The binder covers a patch of 7,8-dihydroneopterin aldolase from Actinomycetota made up of a short polar helix, neighboring strands and exposed loops. The binder is an antibody Fv with a heavy chain (HC) and a light chain (LC).

Target: MDEIRLRGLTVTGHHGVFEQEKREGQPFVIDATLGVDTREAARTDHLGDTVDYGALADELAEIVAGPSFDLIETLAERLAETALELAGVQWVEIVVHKPQAPIARQFADVAVKIRRERS

Starting design: VH: QVQLQQPGAEVVKPGASVRLSCKASGYTFTKSSTNWVKQRPGQGLEWIGNIFPGFGLTNHNEKFKSKATLTADTSSSTAYMQLSSLTSDDSAVYYCARGQPGNFALDYWGQGTTLTVSS VL: DVQMTQSPASLSVSVGETVTITCRASENIDFLLAWYQQKQGKSPQLLVYAADKLAAGVPSRFSGSGSGTQYSLKINSLQSEDFGSYYCQHAFFSSSTFGSGTKLEIK

Co-folded model of the target and the binder:
């Protein structure tokens, strides 16, 4: 199955359990990989026959910038649900990176990766 | 080894603008924040703001939001702070410092630039 | 904005003594607190991050503690090189506040 990949979507969000996270926010980086069949869009060369990844990016950004969740697992689930609502998307893989997560130790990144399929 | 290089001194006239530089080396500039701190003679430390070059994000202490403009050049690993409409109250030492992800402590500091605003 | 109240403003102490410097935050700041030492004419240097973690190269006679709104820096067996100014700092992604400082003097 062909894939459409949206990488590095960076949005300020307020997800986390710390009051400072809920008030000040921090950057979240989203990767989305969509399982699709691209052949019909390629045959017609018509925007209406493909997944509108510009609109998807806007919708995912709105969720990340929207109401706070305590867990990035919950955020990842909501992003996956939104991506699967798009016509033609058979499965999605979402990675939510939280590189500024308040952790008392030194680290490079914190991320959650999930995969969800249309039944 | 981590280093932040700043010019030692700048002398400017009231009403002018100045751009202070902070050249980073020995670490990945885009994976850390660069912070600016003001210290007037014989006084304490004031946080001016930060820049996260990897995210293209800047934040300011509200007191300095109209005074300071923070930018960065990722190709030269250099952060800049422009101070505008200079008065004698702007005469101080200005430090740049690297922020640790997640805990936001300033683990490496430049030697500071002494700014003198005089007529 | 989080306000930091640091005390005392100054201390006059002898080598070998134990010193405690305190900071009170206007709200719960969890572990988001650091301590710095500044010797006269020099840049500040990080001593403690995440409230209680010693920065690299800092002698074990320094220790940080606290949670919630109350934080302390303790210096055991003060050495002559420990005299100078000390600052606490609360910081997060888009805000930072330093305490007013504590000047630690000989005698």
């Amino acid at each position: 199955m062909d894939e459409i990949r949206l990488r590095g979507l960076t949005v300020t969000g307020h997800h986390g359990v710390f009051e400072q996270e809920k008030r000040e926010g921090q950057p979240f980086v989203i990767d989305a990989t969509l399982g699709v069949d691209t052949r019909e869009a390629a045959r017609t060369d018509h925007l209406g026959d493909t997944v509108d990844y510009g609109a998807l990016a806007d919708e995912l950004a709105e969720i990340v910038a929207g109401p706070s969740f305590d867990l990035i697992e919950t955020l990842a689930e909501r992003l996956a649900e939104t991506a699967l609502e798009l016509a033609g998307v058979q499965w999605v893989e979402i990675v939510v990176h939280k590189p500024q997560a308040p952790i008392a130790r030194q680290f490079a990144d914190v991320a959650v990766k999930i995969r969800r399929e249309r039944s | 080894q981590v280093q932040l290089q700043q010019p030692g001194a700048e002398v400017v006239k009231p009403g002018a603008s100045v751009r202070l530089s902070c050249k980073a080396s020995g670490y990945t500039f885009t994976k850390s924040s660069t912070n600016w701190v003001k210290q007037r003679p014989g006084q304490g430390l004031e946080w001016i703001g930060n820049i996260f070059p990897g995210f293209g994000l800047t934040n300011h202490n509200e007191k300095f939001k109209s005074k300071a403009t923070l930018t960065a050049d990722t190709s030269s690993s250099t952060a800049y702070m422009q101070l505008s409409s200079l008065t004698s109250d702007d005469s101080a030492v200005y430090y740049c410092a690297r922020g640790q992800p997640g805990n936001f402590a300033l683990d490496y500091w430049g030697q500071g630039t002494t700014l003198t605003v005089s007529s | 904005d989080v306000q930091m109240t640091q005390s005392p403003a100054s201390l006059s102490v002898s080598v070998g003594e134990t010193v405690t410097i305190t900071c009170r935050a206007s709200e719960n700041i969890d572990f988001l607190l650091a301590w710095y030492q500044q010797k006269q004419g020099k840049s500040p240097q990080l001593l403690v991050y995440a409230a209680d973690k010693l920065a690299a190269g800092v002698p074990s006679r320094f220790s940080g503690s606290g949670s919630g709104t109350q934080y302390s820096l303790k210096i055991n067996s003060l050495q002559s090189e420990d005299f100078g100014s000390y600052y606490c700092q609360h910081a997060f992604f888009s805000s930072s506040t330093f305490g007013s400082g504590t000047k630690l003097e000989i005698k």

Every structure and effect on binding here is computed, not measured. Numbering is sequential along each chain, and residues without HC or LC belong to the target. Each variant is compared with the template, the best design so far.

## Variant 1

What does LC F92W/S94H do in CDR-L3?

Result: Predicted binding is far weaker, and no reliable pose emerges. In the template, LC Phe92 lies against Gln20, Glu21, Glu24 and Pro102, while LC Ser94 hydrogen-bonds to Glu24. Either larger side chain could disturb this fit.

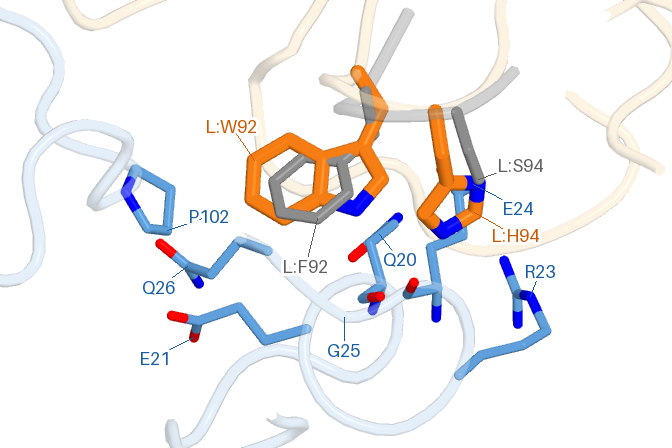
LC F92W/S94H overlaid on the template's pose near Gln20, Glu24 and Pro102, with old side chains gray, new ones orange and target residues blue. These views use one predicted model apiece and draw its polar contacts as dashes; a bond that most other predictions lack is treated as absent in the text.

## Variant 2

How does LC L32R fare in CDR-L1?

Result: Predicted affinity decreases sharply. LC Leu32 rests against Gln20, but with arginine the model cannot place the binder with confidence. A long, charged side chain may suit this spot poorly.

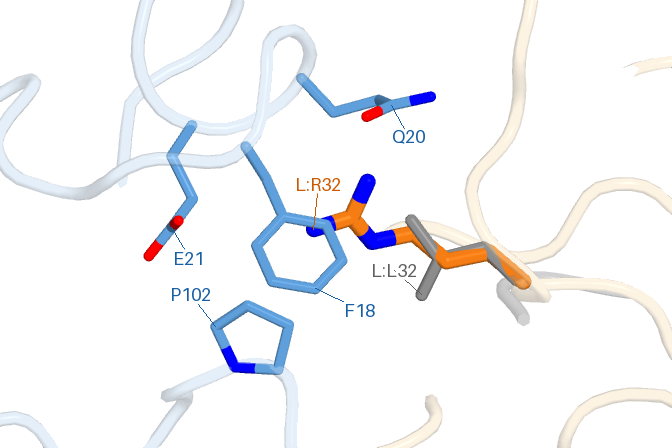
LC L32R overlaid on the template's pose near Phe18, Gln20 and Pro102.

## Variant 3

What follows from LC F92T?

Result: The mutation is computed to be highly unfavorable, leaving the pose uncertain. Threonine is probably too small to bridge the helix and Pro102 as the phenyl ring does.

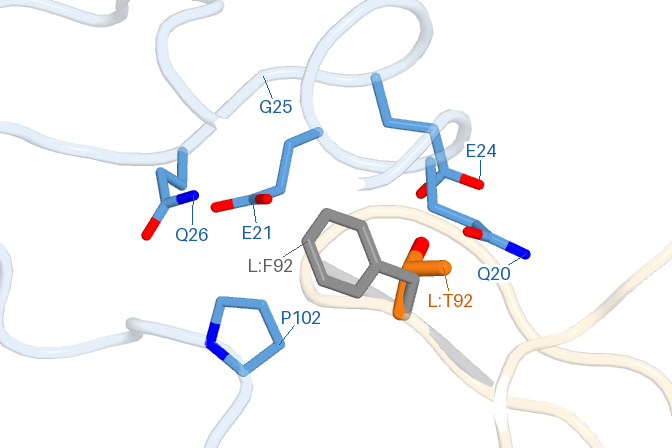
LC F92T overlaid on the template's pose near Gln20, Glu21, Glu24 and Pro102.

## Variant 4

What is the effect of HC N103P in CDR-H3?

Result: It is expected to hurt greatly. HC Asn103 only grazes Ile103, whereas proline settles against Ala104 and Arg105. However, backbone hydrogen bonds vanish from HC Gly102 to Gln100 and from LC Ser94 and LC Ser95 to Glu24, which may outweigh the added packing.

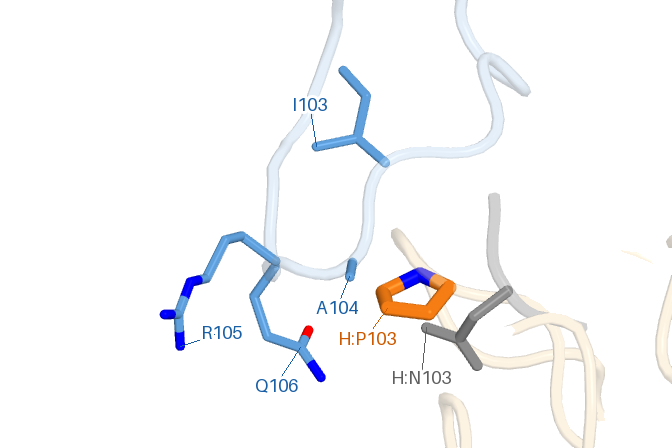
HC N103P beside Ile103, Ala104 and Arg105.

## Variant 5

How does LC F31Y/F92N/F93L compare?

Result: It is far inferior by the score, with no dependable pose. The original rings cover much of the site: LC Phe31 meets Phe18 and Pro102 through Ala104, LC Phe92 the helix, and LC Phe93 Gln26 and Pro27. No single mutation can be blamed.

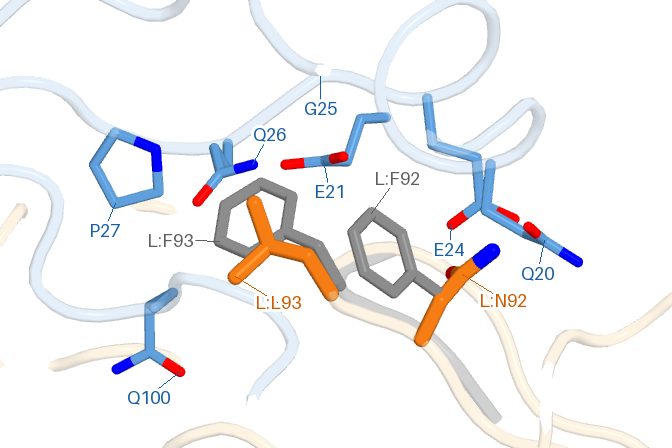
LC F92N/F93L overlaid on the template's pose near Gln20, Glu24, Gln26 and Pro27.

## Variant 6

What about LC F93P?

Result: Predicted binding is much weaker, and the binder's placement becomes unclear. Proline removes the ring lying on Gln26 and Pro27 and may distort the backbone that reaches Glu24.

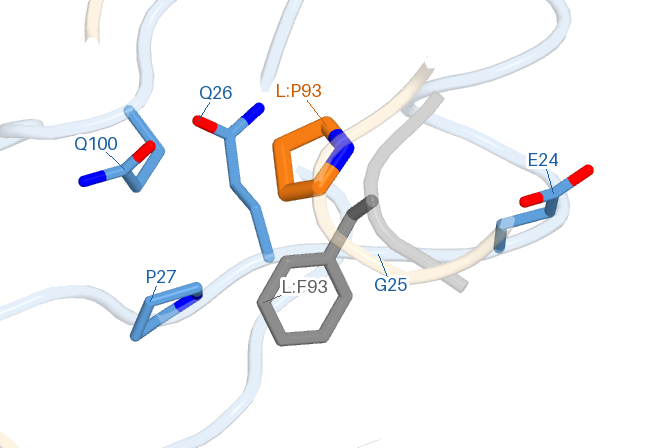
LC F93P near Glu24, Gln26 and Pro27.

## Variant 7

What does LC D30N do in CDR-L1?

Result: Predicted affinity increases, and this becomes the template. Like the aspartate, LC Asn30 sits against Phe18, but it adds a hydrogen bond to Gln20. A neutral amide can donate hydrogen bonds and probably suits an aromatic neighbor better than a carboxylate does.

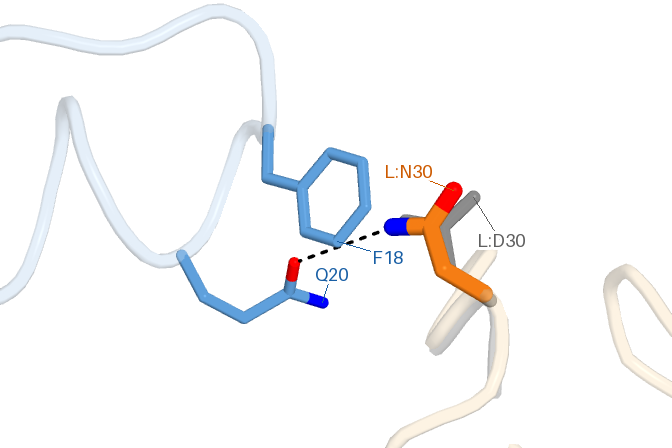
LC D30N beside Phe18 and Gln20.

## Variant 8

How does HC K31S/N103P with LC L32F fare?

Result: The combination is computed to be favorable, and all three mutations are kept. LC Phe32 trades leucine's Gln20 contact for Phe18 and Pro102, nonpolar partners suited to a ring. HC Pro103 lies along Ala104, Arg105 and Gln106, where asparagine had no stable contact, and HC Ser31 brushes Gln100, unlike the lysine. HC Gly102 switches its backbone hydrogen bond from Gln100 to Ile103.

HC N103P alone was unfavorable in the starting design, so its effect may depend on context. Credit cannot be divided among the three.

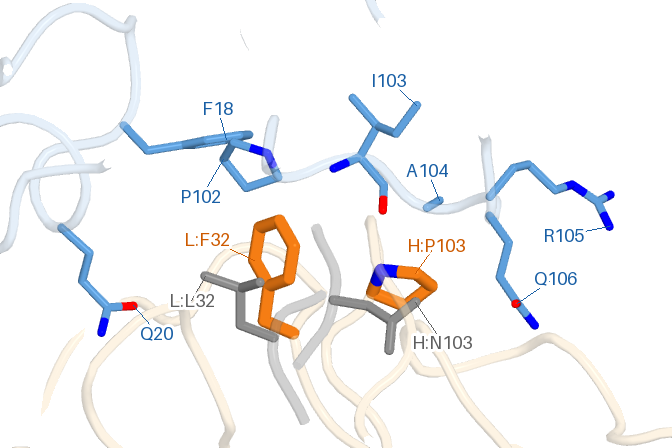
LC L32F and HC N103P near Phe18 and the loop from Pro102 to Gln106.

## Variant 9

What follows from HC L57H in CDR-H2?

Result: It is expected to hurt. HC Leu57 now rests on Pro27, while histidine finds no lasting contact, and HC Phe55 loses Thr10. Proline's nonpolar ring seems better matched by leucine.

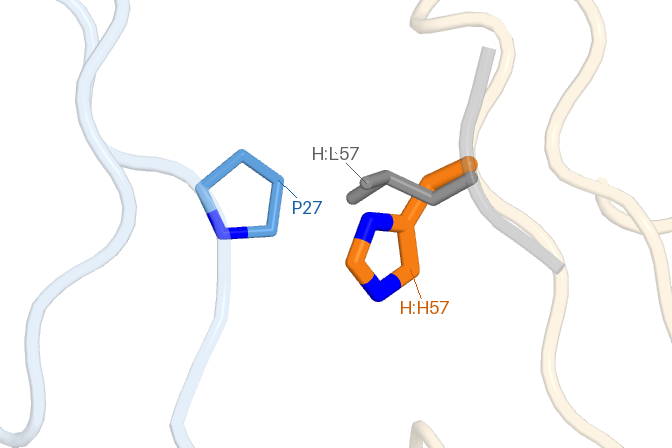
HC L57H beside Pro27.

## Variant 10

What is the effect of HC F55L in the same loop?

Result: Predicted affinity decreases. HC Phe55 spans Thr10, Pro27 and Pro99, but leucine reaches only Pro27. Hydrophobicity apparently needs enough breadth here.

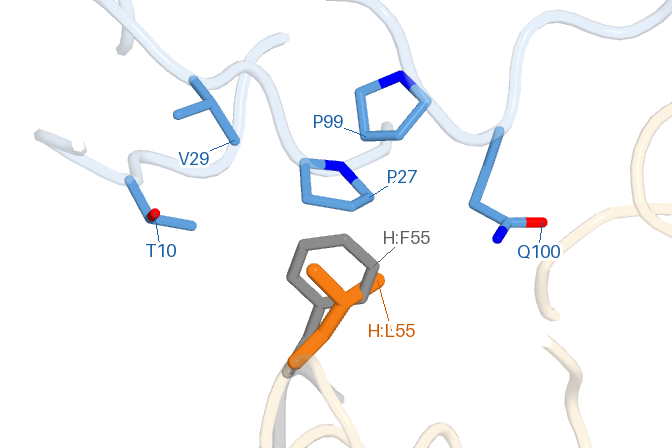
HC F55L near Thr10, Pro27 and Pro99.

## Variant 11

How does HC P103Y with LC F31R/A50T compare?

Result: Predicted binding is far weaker. HC Tyr103 merely skims Ile103 and Arg105, giving up proline's close fit. LC Arg31 loses the ring's contacts with Phe18, Ile103 and Ala104, while LC Thr50 in CDR-L2 still meets Ala104. New hydrogen bonds to Gln20 and Glu24 apparently cannot offset the lost packing.

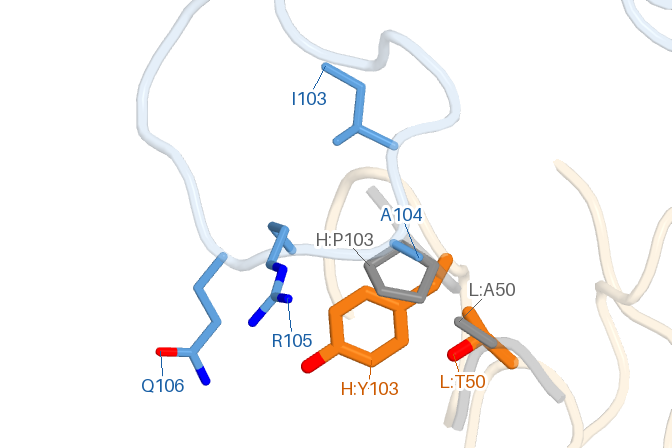
HC P103Y and LC A50T near Ile103, Ala104 and Arg105.

## Variant 12

What about LC I29V in CDR-L1?

Result: Predicted affinity is essentially unchanged, and the template stays. Both side chains have only marginal contact with Gln20, which may explain the tolerance, although LC Phe31 loses Ile103.

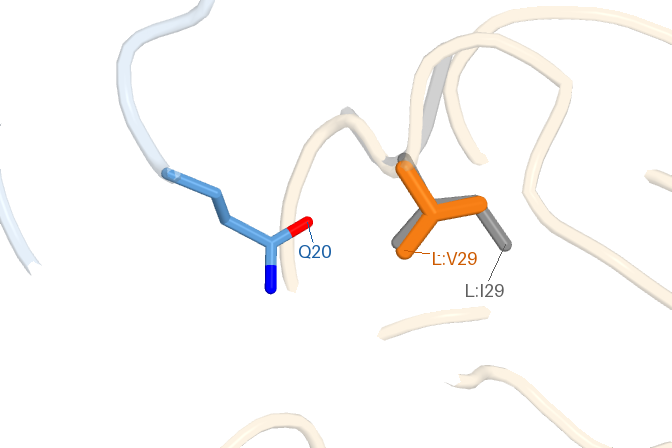
LC I29V near Gln20.

## Variant 13

What does LC F92Y do?

Result: It is computed to be strongly unfavorable. Tyrosine keeps Gln20, Glu24 and Pro102 but loses Glu21. LC Ser94 also loses its backbone hydrogen bond to Glu24, and HC Phe55 leaves Thr10. Even an added hydroxyl may shift the binder, suggesting a closely fitted site.

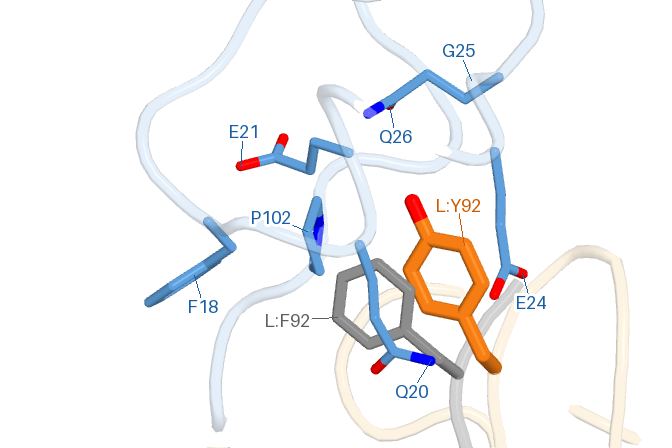
LC F92Y near Gln20, Glu21, Glu24 and Pro102.

## Variant 14

How does HC F55W with LC F31L fare?

Result: The pair is much inferior by the score. HC Trp55 retains phenylalanine's partners and adds Val29, but LC Leu31 loses hold of Phe18, Ile103 and Ala104. Backbone hydrogen bonds to Ile103 and Glu24 also disappear. Losing the LC ring is a plausible cause, though tryptophan is not tested alone.

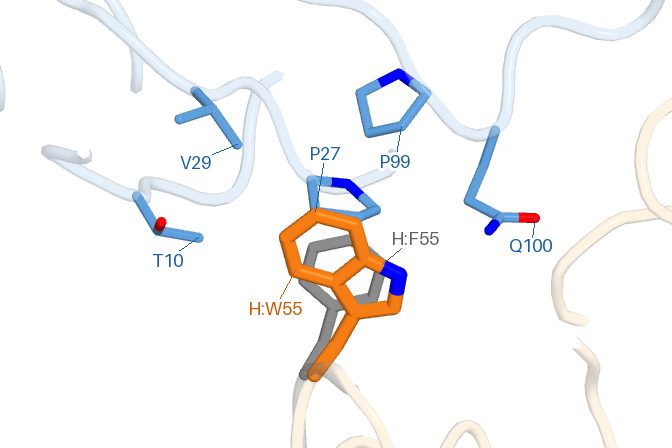
HC F55W near Thr10, Pro27, Val29 and Pro99.

## Variant 15

What follows from LC A50M/F93T?

Result: Predicted affinity decreases steeply. LC Met50 touches Ala104 just as alanine does, while LC Thr93 keeps Gln26 but loses Pro27 and Gln100. LC Phe31 also slips off Phe18 and Ile103. Lost ring coverage, crowding by methionine or both could be responsible.

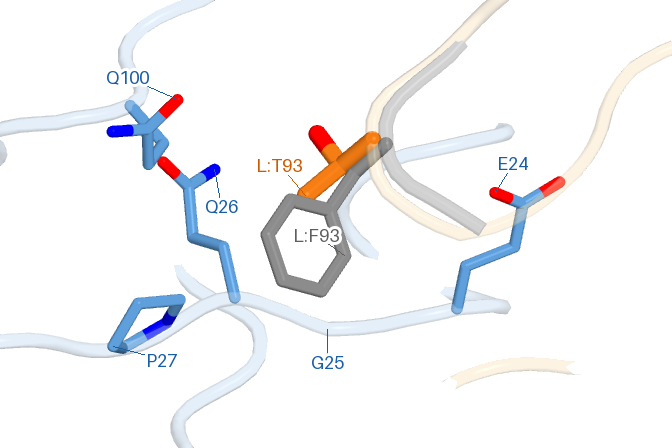
LC F93T near Gln26, Pro27 and Gln100.

## Variant 16

What is the effect of HC P101Y in CDR-H3?

Result: It is expected to hurt badly. HC Pro101 lightly touches Gln100 and Arg105 through Phe107. Tyrosine packs against Gln100, but the backbone hydrogen bond between HC Gly102 and Ile103 breaks. Proline probably holds the loop in shape.

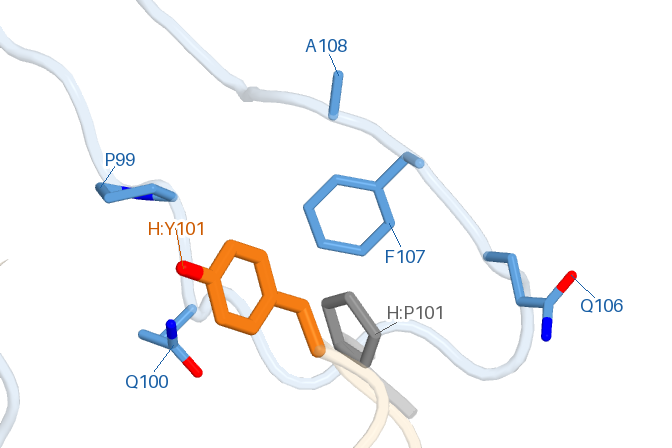
HC P101Y near Gln100, Gln106 and Phe107.

## Variant 17

How does HC S32F/F104Y compare?

Result: Predicted binding is stronger, and both mutations are kept. In CDR-H1, HC Phe32 reaches Gln106, where serine had no consistent target contact. In CDR-H3, HC Tyr104 preserves the ring contact with Pro102 and adds a hydrogen bond to the Gln100 backbone, presumably through its hydroxyl. Hydrogen bonds also form from HC Gln100 to Gln106 and from LC Tyr49 to Arg105. Either mutation may drive the gain.

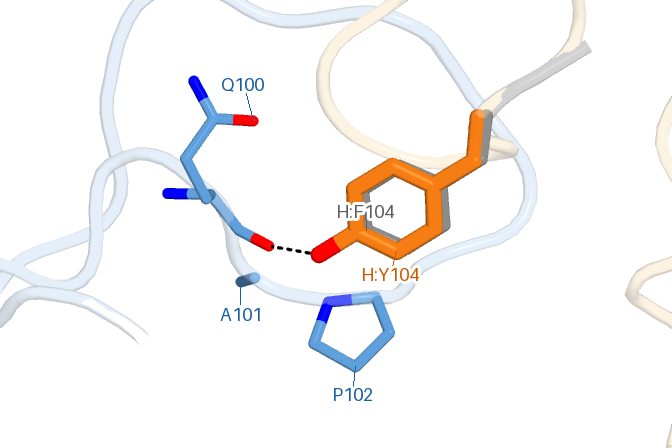
HC F104Y beside Gln100, Ala101 and Pro102.

## The overall design

Variant 17 is the best design, with a confidently modeled interface and predicted binding far stronger than at the start. It carries HC K31S/S32F/N103P/F104Y and LC D30N/L32F.

Final design: VH: QVQLQQPGAEVVKPGASVRLSCKASGYTFTSFSTNWVKQRPGQGLEWIGNIFPGFGLTNHNEKFKSKATLTADTSSSTAYMQLSSLTSDDSAVYYCARGQPGPYALDYWGQGTTLTVSS VL: DVQMTQSPASLSVSVGETVTITCRASENINFFLAWYQQKQGKSPQLLVYAADKLAAGVPSRFSGSGSGTQYSLKINSLQSEDFGSYYCQHAFFSSSTFGSGTKLEIK

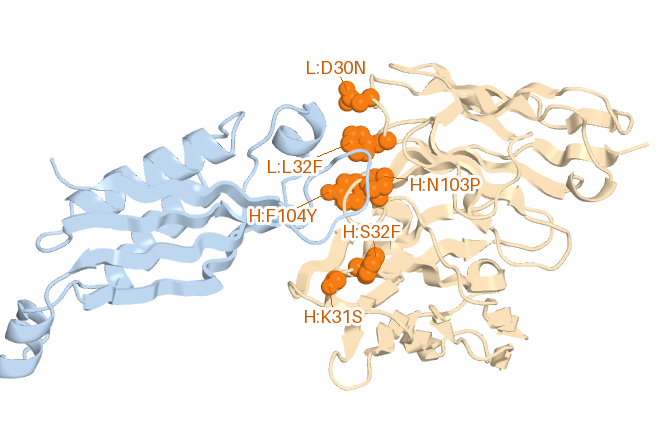
The final complex, with the target pale blue, the binder pale orange and side chains that differ from the start as orange spheres.

## What the target favors

The predictions favor broad rings over the target's exposed prolines and Phe18. Phenylalanine is preferred at LC 92, between the helix and Pro102, at LC 93, over Gln26 and Pro27, and at HC 55, across Thr10, Pro27 and Pro99. HC Leu57 completes the cover of Pro27. Phenylalanines at LC 31 and LC 32 flank Phe18, though their support comes from combined mutations.

Along the loop from Gln100 to Phe107, the predictions favor HC Pro101 and the backbone pairing of HC Gly102 with Ile103. HC Pro103, HC Tyr104 and HC Phe32 fit there in the combinations tested. Near the helix, neutral asparagine is preferred to aspartate at LC 30, although its Gln20 hydrogen bond does not persist in the final model. LC Ser94 and LC Ser95 hydrogen-bond to Glu24, and LC Glu27 forms a salt bridge with Arg23.

The predictions argue against shrinking the key rings, adding a hydroxyl at LC 92, placing arginine at LC 32, or gaining local contacts at the cost of backbone hydrogen bonds to Glu24 and Ile103.